# Fitting a helical minibinder to a plant kinase

A tyrosine stands out on this target, offering both a broad ring to pack against and a hydroxyl for hydrogen bonding. It sits in a largely helical, hydrophobic patch of the probable serine/threonine-protein kinase At5g41260 from Rosaceae, and the sequence used may be just one domain of that protein. Every structure and binding outcome here is computed rather than measured.

Target: MWTDQMQETLDSKKKGDSAFKHKDFRTTIECYSQFIDVGTMVSPTIFARRGLSYLMNGMPQEALNDATQAQVISPTWHIASYLQAAALSALGNGQ

Starting binder, 69 residues: QKSEKEEMIEMLRFFIRELKELIKELKKELKEAEKSGDGEEVEELEDEIYVQRILIEVYRRLIKKAKKQ

A model of the two together, with the target as the first chain:
Amino acid sequence: MWTDQMQETLDSKKKGDSAFKHKDFRTTIECYSQFIDVGTMVSPTIFARRGLSYLMNGMPQEALNDATQAQVISPTWHIASYLQAAALSALGNGQ
Amino acid sequence: QKSEKEEMIEMLRFFIRELKELIKELKKELKEAEKSGDGEEVEELEDEIYVQRILIEVYRRLIKKAKKQ
């Protein structure tokens, strides 16, 4: 039971990683969201990748939320800062 | 005198230049990791470079969108 759940969680991350490398950002969002929902230790990299995918799909508020999460986990990580700036710029452009 | 739109585009271009410089430094580290055979570090550096390339693409799209307005 728990072994099957762990395998499904790892499969979701693996599928998300592959989708991200192939620039399939819709699938990236779906797979990483499933991984985050059941994962107990989610690295800031996963939030940053989902945030980038949200921006590529025109979803800047969701990207800003993920940039914030990445910053909470890793406060000095430059990728999270650039992601936040990108999300804020996109929100200013749209509004 | 520059408009808000022109200042945003200049800021986004500046961020792209900064990210390209960071990628140059990461590529130097990547070559050293490859020589030392540290496969875990190679993978981490390749992933970081790729993420920054996607981030540059995001900034390029934002510039393109701003220019169309």
């Amino acid at each position: 039971m728990w072994t099957d759940q762990m395998q499904e969680t790892l499969d979701s991350k693996k599928k998300g990683d592959s989708a991200f490398k192939h620039k399939d950002f819709r699938t990236t969002i779906e797979c990483y969201s499933q991984f985050i929902d059941v994962g107990t230790m989610v690295s800031p990299t996963i939030f940053a990748r989902r945030g980038l995918s949200y921006l590529m799909n025109g979803m800047p508020q969701e990207a800003l939320n993920d940039a914030t999460q990445a910053q909470v986990i890793s406060p000095t990580w430059h990728i999270a800062s650039y992601l936040q700036a990108a999300a804020l710029s996109a929100l200013g452009n749209g509004q | 005198q520059k408009s808000e739109k022109e200042e945003m585009i200049e800021m986004l271009r500046f961020f792209i230049r900064e990210l390209k410089e960071l990628i140059k430094e990461l590529k130097k580290e990547l070559k050293e990791a490859e020589k030392s055979g540290d496969g875990e570090e190679v993978e981490e550096l390749e992933d970081e470079i790729y993420v920054q390339r996607i981030l540059i693409e995001v900034y390029r799209r934002l510039i393109k969108k701003a220019k169309k307005q």

That tyrosine is the target's Tyr82, which the binder's first helix meets with Phe15, Glu18 and Leu19. The binder's second helix runs across the patch, from the target's Phe20 to its Ala90. Each variant mutates the running best, initially the starting binder.

## 1. M8D/V58I

One would expect M8D/V58I to bind about as tightly as the running best, so it is not kept. On the binder's second helix, Ile58 retains valine's packing against the target's Leu55 and Met56 and also reaches its Leu52, with no evident benefit. Position 8 merely gives up a glancing contact with the target's Asn93.

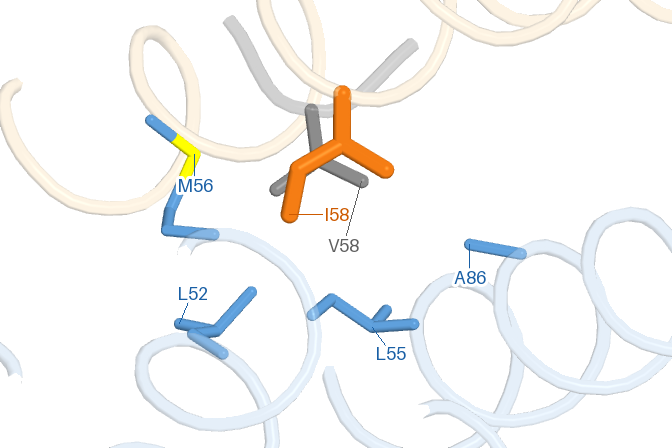
V58I beside the target's Leu52, Leu55 and Met56, with the old side chain gray, the new one orange and target residues blue. The close-ups each come from a single predicted structure, whose polar contacts are dashed; the text goes by what most predictions agree on, which may be fewer bonds.

## 2. E48L/Q52W/Y59W/Q69T

Were the binder to take on E48L/Q52W/Y59W/Q69T, the predicted result would be a large loss of binding. Two tryptophans on its second helix pack against the target but forfeit hydrogen bonds: Gln52's to the target's His78, and Tyr59's to the backbone of Tyr82. Trp59 also leaves that tyrosine for the target's Ala85 and Ala86. Positions 48 and 69 are peripheral, so the tryptophans are the likelier cause.

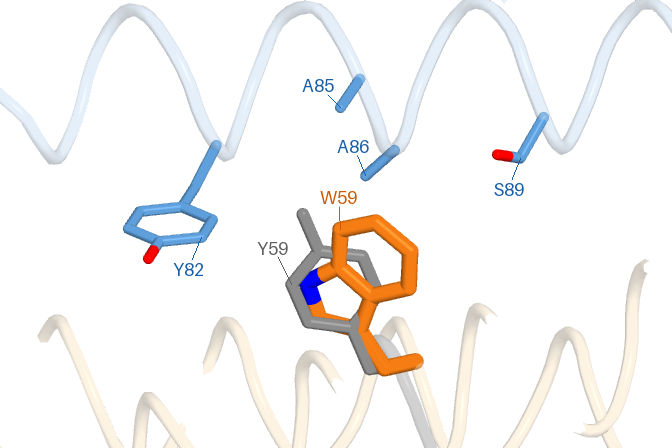
Y59W near the target's Tyr82, Ala85 and Ala86.

## 3. E57M/Y59M

Under E57M/Y59M, the modelled interface becomes much weaker. The binder's Met57 rests on the target's Met56, as glutamate did. Met59 still touches the target's Tyr82 but loses the backbone hydrogen bond and the packing on Ala86, and the binder's Glu18 loses its own bond to Tyr82. A flexible chain may be a poor substitute for a flat ring here.

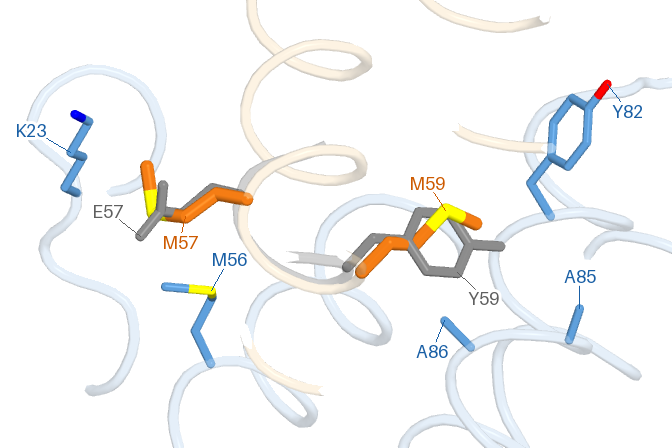
Y59M and E57M with the target's Met56, Tyr82 and Ala86.

## 4. L19A/E57D/L62F/Q69M

The prediction for L19A/E57D/L62F/Q69M is severely impaired binding, with no reliable placement on the target. The binder's Leu19 had packed on the target's Tyr82, Glu57 on Met56, and Leu62 on Ala86, Ser89 and Ala90. Shortening the first two could remove packing, while phenylalanine could crowd the third site, but these effects cannot be separated.

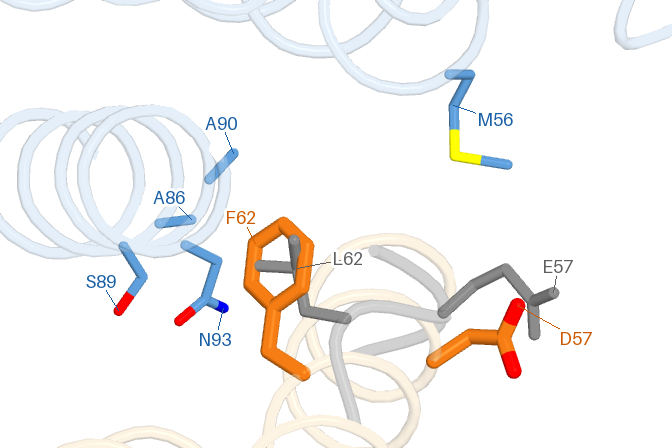
L62F and E57D near the target's Met56, Ala86, Ser89 and Ala90.

## 5. F15L/L55F/L62W/A66I

One would expect F15L/L55F/L62W/A66I to bind far more weakly, and its position on the target is uncertain. The binder loses the Phe15 ring that lay against the target's Tyr82. It also gains bulk at position 55, between the target's Leu52 and Tyr82, and at position 62. Keeping side chains hydrophobic is evidently not enough; shape probably matters too.

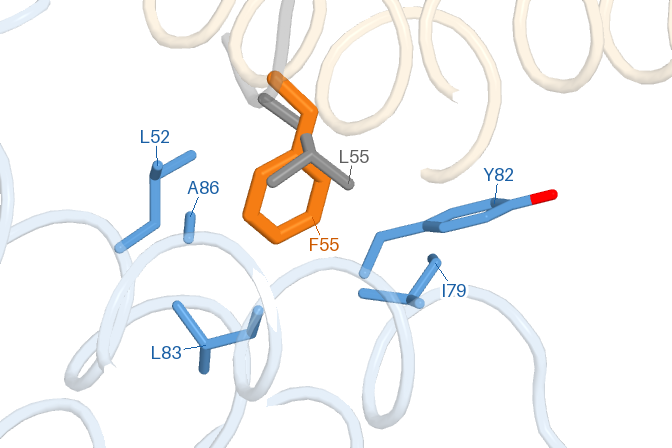
L55F among the target's Leu52, Ile79 and Tyr82.

## 6. F15L/L55Q/Y59F/A66I

With F15L/L55Q/Y59F/A66I, the computed result is a large loss of binding and no dependable pose. Glutamine puts a polar amide where the binder's Leu55 met hydrophobic surface, and Phe59 lacks the hydroxyl that bonded to the target's backbone. F15L and A66I recur from the previous variant, so they too remain suspects.

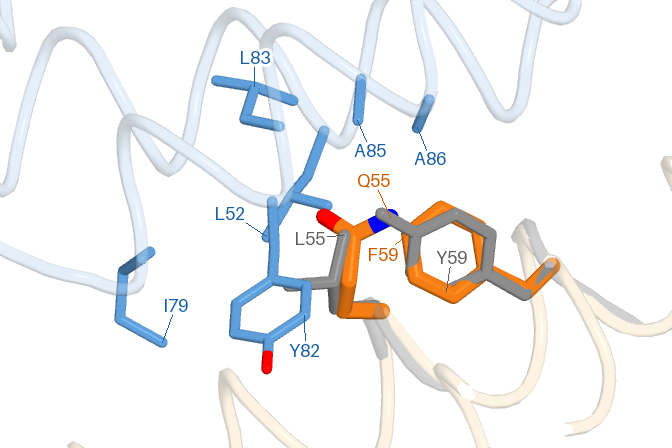
L55Q and Y59F, laid onto the earlier design's pose, near the target's Leu52, Tyr82 and Ala86.

## 7. L22M/Q52K

Under L22M/Q52K, the interface is predicted to be neither stronger nor weaker, and the running best stands. On the binder's first helix, Met22 keeps leucine's contact with the target's His78 and extends to Tyr82. Lys52 preserves glutamine's hydrogen bond to His78 and its packing on the target's Ile79, suggesting that another long, polar side chain can do this job.

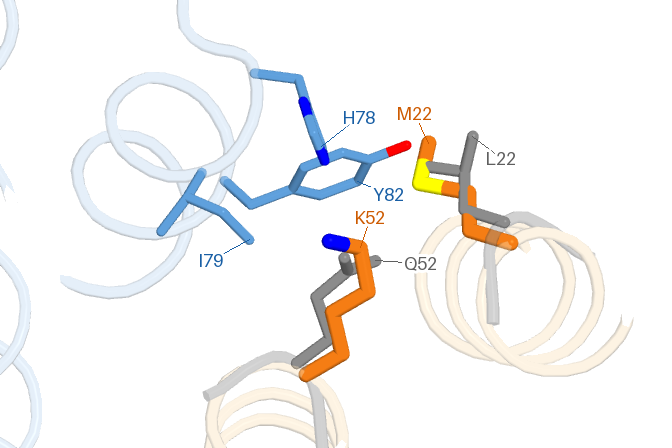
Q52K and L22M beside the target's His78, Ile79 and Tyr82.

## 8. L19F/Y59W

Model output for L19F/Y59W: greatly impaired binding, without a trustworthy pose. The binder's Leu19 and Tyr59 both packed on the target's Tyr82, and enlarging them together may overcrowd it. Both variants containing Trp59 have fared badly, although neither tests it alone.

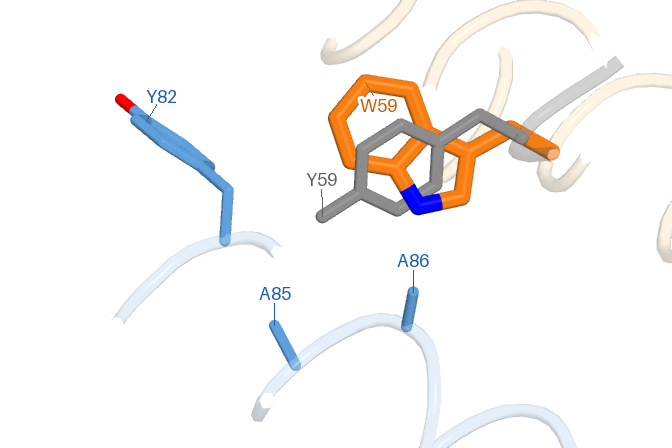
Y59W beside the target's Tyr82, Ala85 and Ala86.

## 9. F15Y/L22Y

One would expect F15Y/L22Y to bind more tightly, and it becomes the running best. The binder's Tyr15 keeps a ring against the target's Tyr82, while Tyr22 spans His78 and Tyr82, where leucine reached only the histidine. Elsewhere, the binder's Asp47 gains a salt bridge to the target's Lys21. More aromatic packing may help, but Met22 reached the same residues without a gain, and neither mutation can claim sole credit.

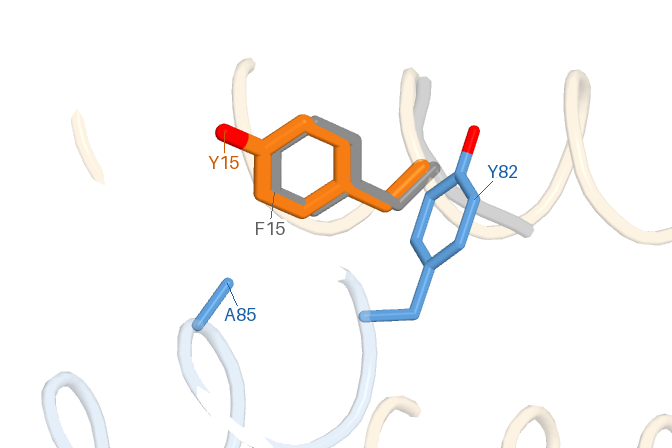
F15Y next to the target's Tyr82 and Ala85.

## 10. I54V/A66V

Were the binder to take on I54V/A66V, the expected result would be a loss of binding. Its Ile54, on the second helix, now packs against the target's Phe25, Leu52 and Met56; valine, one carbon shorter, loses Met56. Position 66 only grazes the target's Asn93 before and after, which points to underfilling at 54.

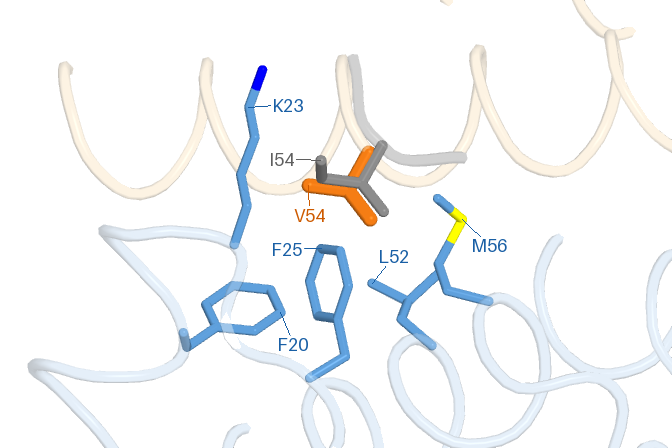
I54V among the target's Phe25, Leu52 and Met56.

## 11. E18Y/V58S

Under E18Y/V58S, the predicted interface becomes far weaker, and no convincing pose emerges. Tyrosine replaces the binder's Glu18 carboxylate, which hydrogen-bonded to the target's Tyr82. Serine puts a hydroxyl where the binder's Val58 faced the target's nonpolar Leu55 and Met56. Either change could be costly.

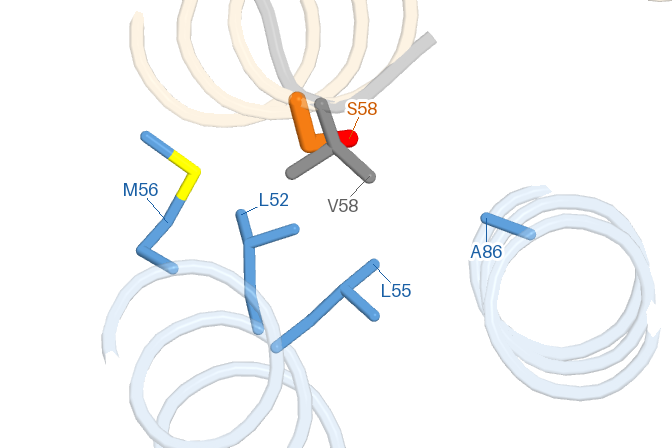
V58S near the target's Leu55 and Met56.

## 12. L12T/I54T/L55P/R61L

The prediction for L12T/I54T/L55P/R61L is badly impaired binding, with the binder's placement unresolved. Its Ile54 and Leu55 had covered the hydrophobic middle of the site. Threonine is smaller and more polar than isoleucine, and proline tends to break helices, so these two are plausible causes, though the other mutations may contribute.

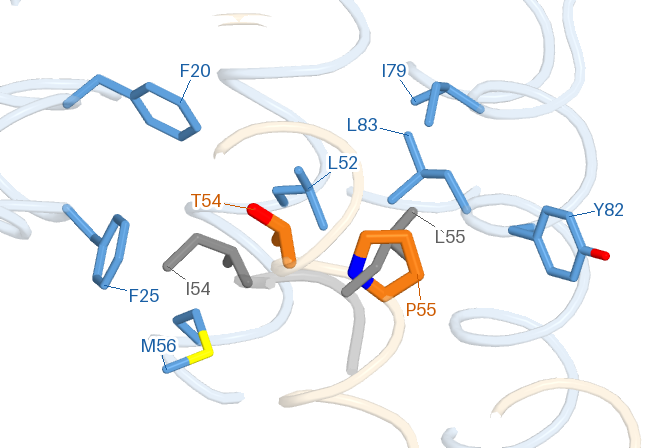
I54T and L55P, laid onto the earlier design's pose, near the target's Phe25, Leu52, Ile79 and Tyr82.

## 13. Y15E/Q69F

One would expect Y15E/Q69F to bind much more weakly. The binder's Glu15 still touches the target's Tyr82, but Glu18's hydrogen bond and Tyr22's packing to that residue disappear, as does the contact between the binder's Leu55 and the target's Ile79. Since position 69 only brushed the target, the ring at 15 probably helps seat its neighbours.

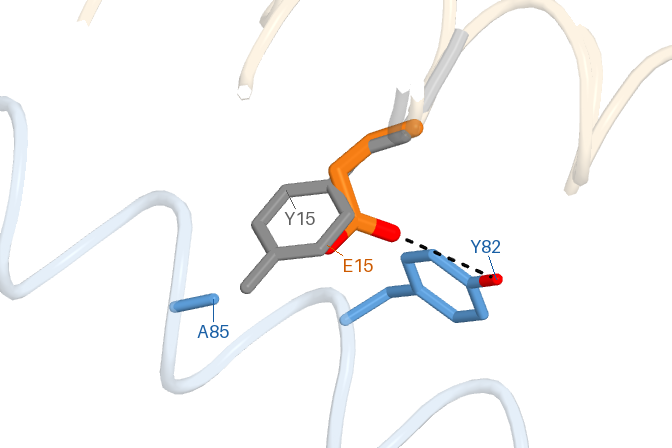
Y15E beside the target's Tyr82 and Ala85.

## 14. E18L/Q52S/R61K/A66L

With E18L/Q52S/R61K/A66L, the modelled result is a large loss of binding. The binder's Leu18 packs on the target's Tyr82 but cannot hydrogen-bond to it, and the shorter Ser52 loses the bond to His78 and most of the contact with Ile79. Lys61 stays on the target's Met56. New contacts, including Leu66 against the target's Asn93, apparently fail to compensate.

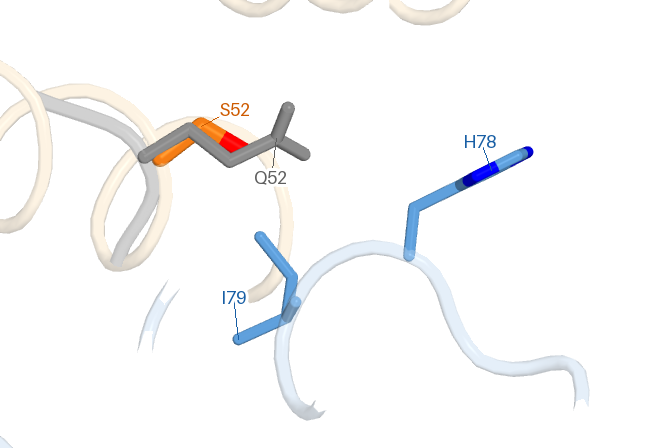
Q52S near the target's His78 and Ile79.

## 15. Y22I/V58A/Y59F/R61K

Under Y22I/V58A/Y59F/R61K, the computed interface is about as strong as before, so the running best is retained. The binder's Ile22 loses the target's Tyr82, while Ala58 and Lys61 draw back from Met56. Phe59 gives up the backbone hydrogen bond yet still packs on the target's Tyr82 and Ala86, which suggests that the ring matters more than its hydroxyl. Added contacts from the binder's Tyr15, Gln52 and Ile54 may offset the losses.

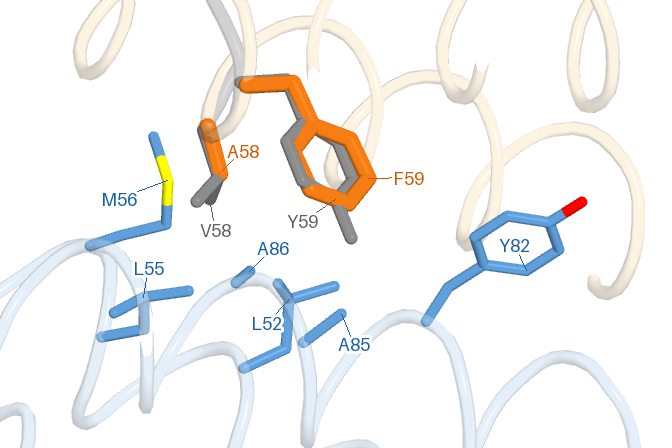
Y59F and V58A with the target's Leu55, Met56, Tyr82 and Ala86.

## 16. I54V/K65I

Model output for I54V/K65I: strongly impaired binding. The binder's Val54 again falls short of the target's Met56, and Tyr22 slips off Tyr82, although Ile65 now packs on the target's Asn93. The repeat strengthens the case for isoleucine at 54, but the contacts do not clearly explain why this loss is larger.

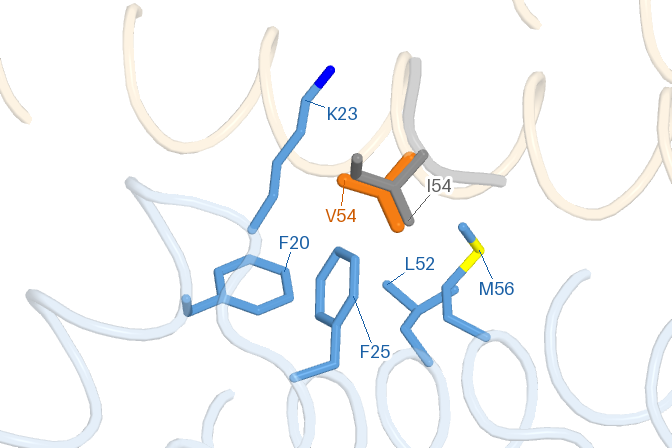
I54V with the target's Phe20, Phe25, Leu52 and Met56.

## 17. M11R/E48A/V51M/V58I

One would expect M11R/E48A/V51M/V58I to bind more tightly, and it becomes the running best. The binder's Val51 packed on the target's Phe20 and Ile79; the longer, flexible methionine also reaches Leu52 and Trp77. The binder's Ile54 gains the target's Phe20, though the salt bridge to Lys21 is lost. Arg11 and Ala48 make little or no contact, and Ile58 keeps valine's partners. Better filling at 51 is the likeliest explanation, but it is not tested alone.

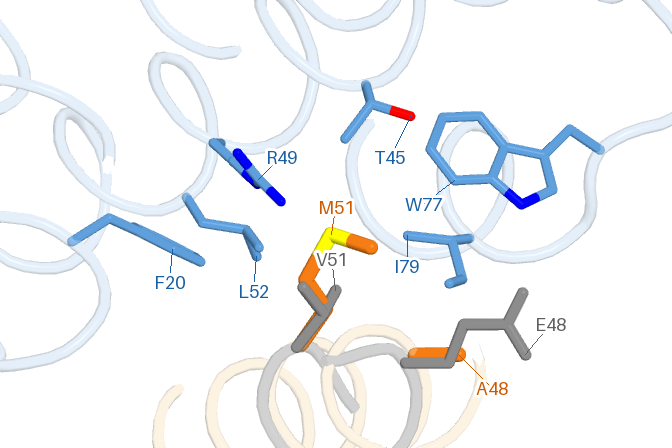
V51M and E48A near the target's Phe20, Leu52, Trp77 and Ile79.

## The resulting design

The best design carries F15Y/L22Y and M11R/E48A/V51M/V58I. It is predicted to bind far better than the starting binder, with a confidently modelled interface.

Final binder: QKSEKEEMIERLRFYIRELKEYIKELKKELKEAEKSGDGEEVEELEDAIYMQRILIEIYRRLIKKAKKQ

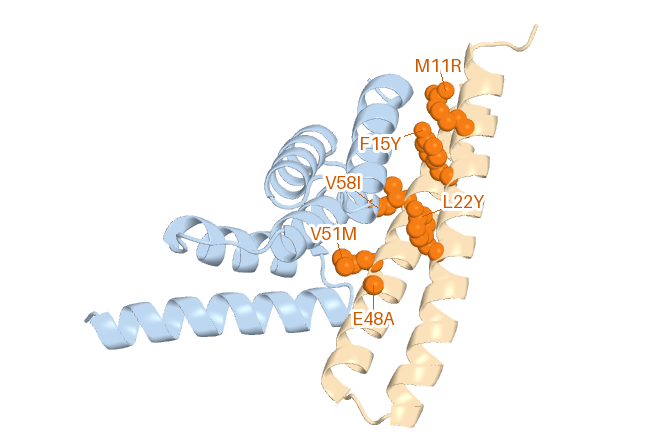
The whole final complex, with the target pale blue, the binder pale orange and side chains that differ from the start as orange spheres.

## What this target wants

Around the target's Tyr82, the predictions favor tyrosine or phenylalanine at binder positions 15 and 59, leucine at 19, and Glu18 as a hydrogen-bond partner. Tyrosine at 22 spans the target's His78 and Tyr82, although other hydrophobic residues appear tolerated there.

Along the binder's second helix, they favor well-fitted nonpolar side chains: Met51 reaching toward the target's Trp77, Ile54 extending to Met56, Leu55 against Ile79 and Tyr82, and Leu62 over Ala86 and Ala90. Position 58 seems to accept alanine, valine or isoleucine. A long polar residue at 52 maintains the bond to the target's His78, while the binder's Asp47 pairs with the target's Arg49 and its Tyr50 bonds to the backbone of Phe20 and Lys21.

The predictions discourage shrinking binder position 54, putting polar residues or proline at 55, adding bulkier rings at 19, 59 or 62, and giving up the hydrogen bonds from 18 and 52. Each warning rests on combined mutations, so it is less certain for any single residue.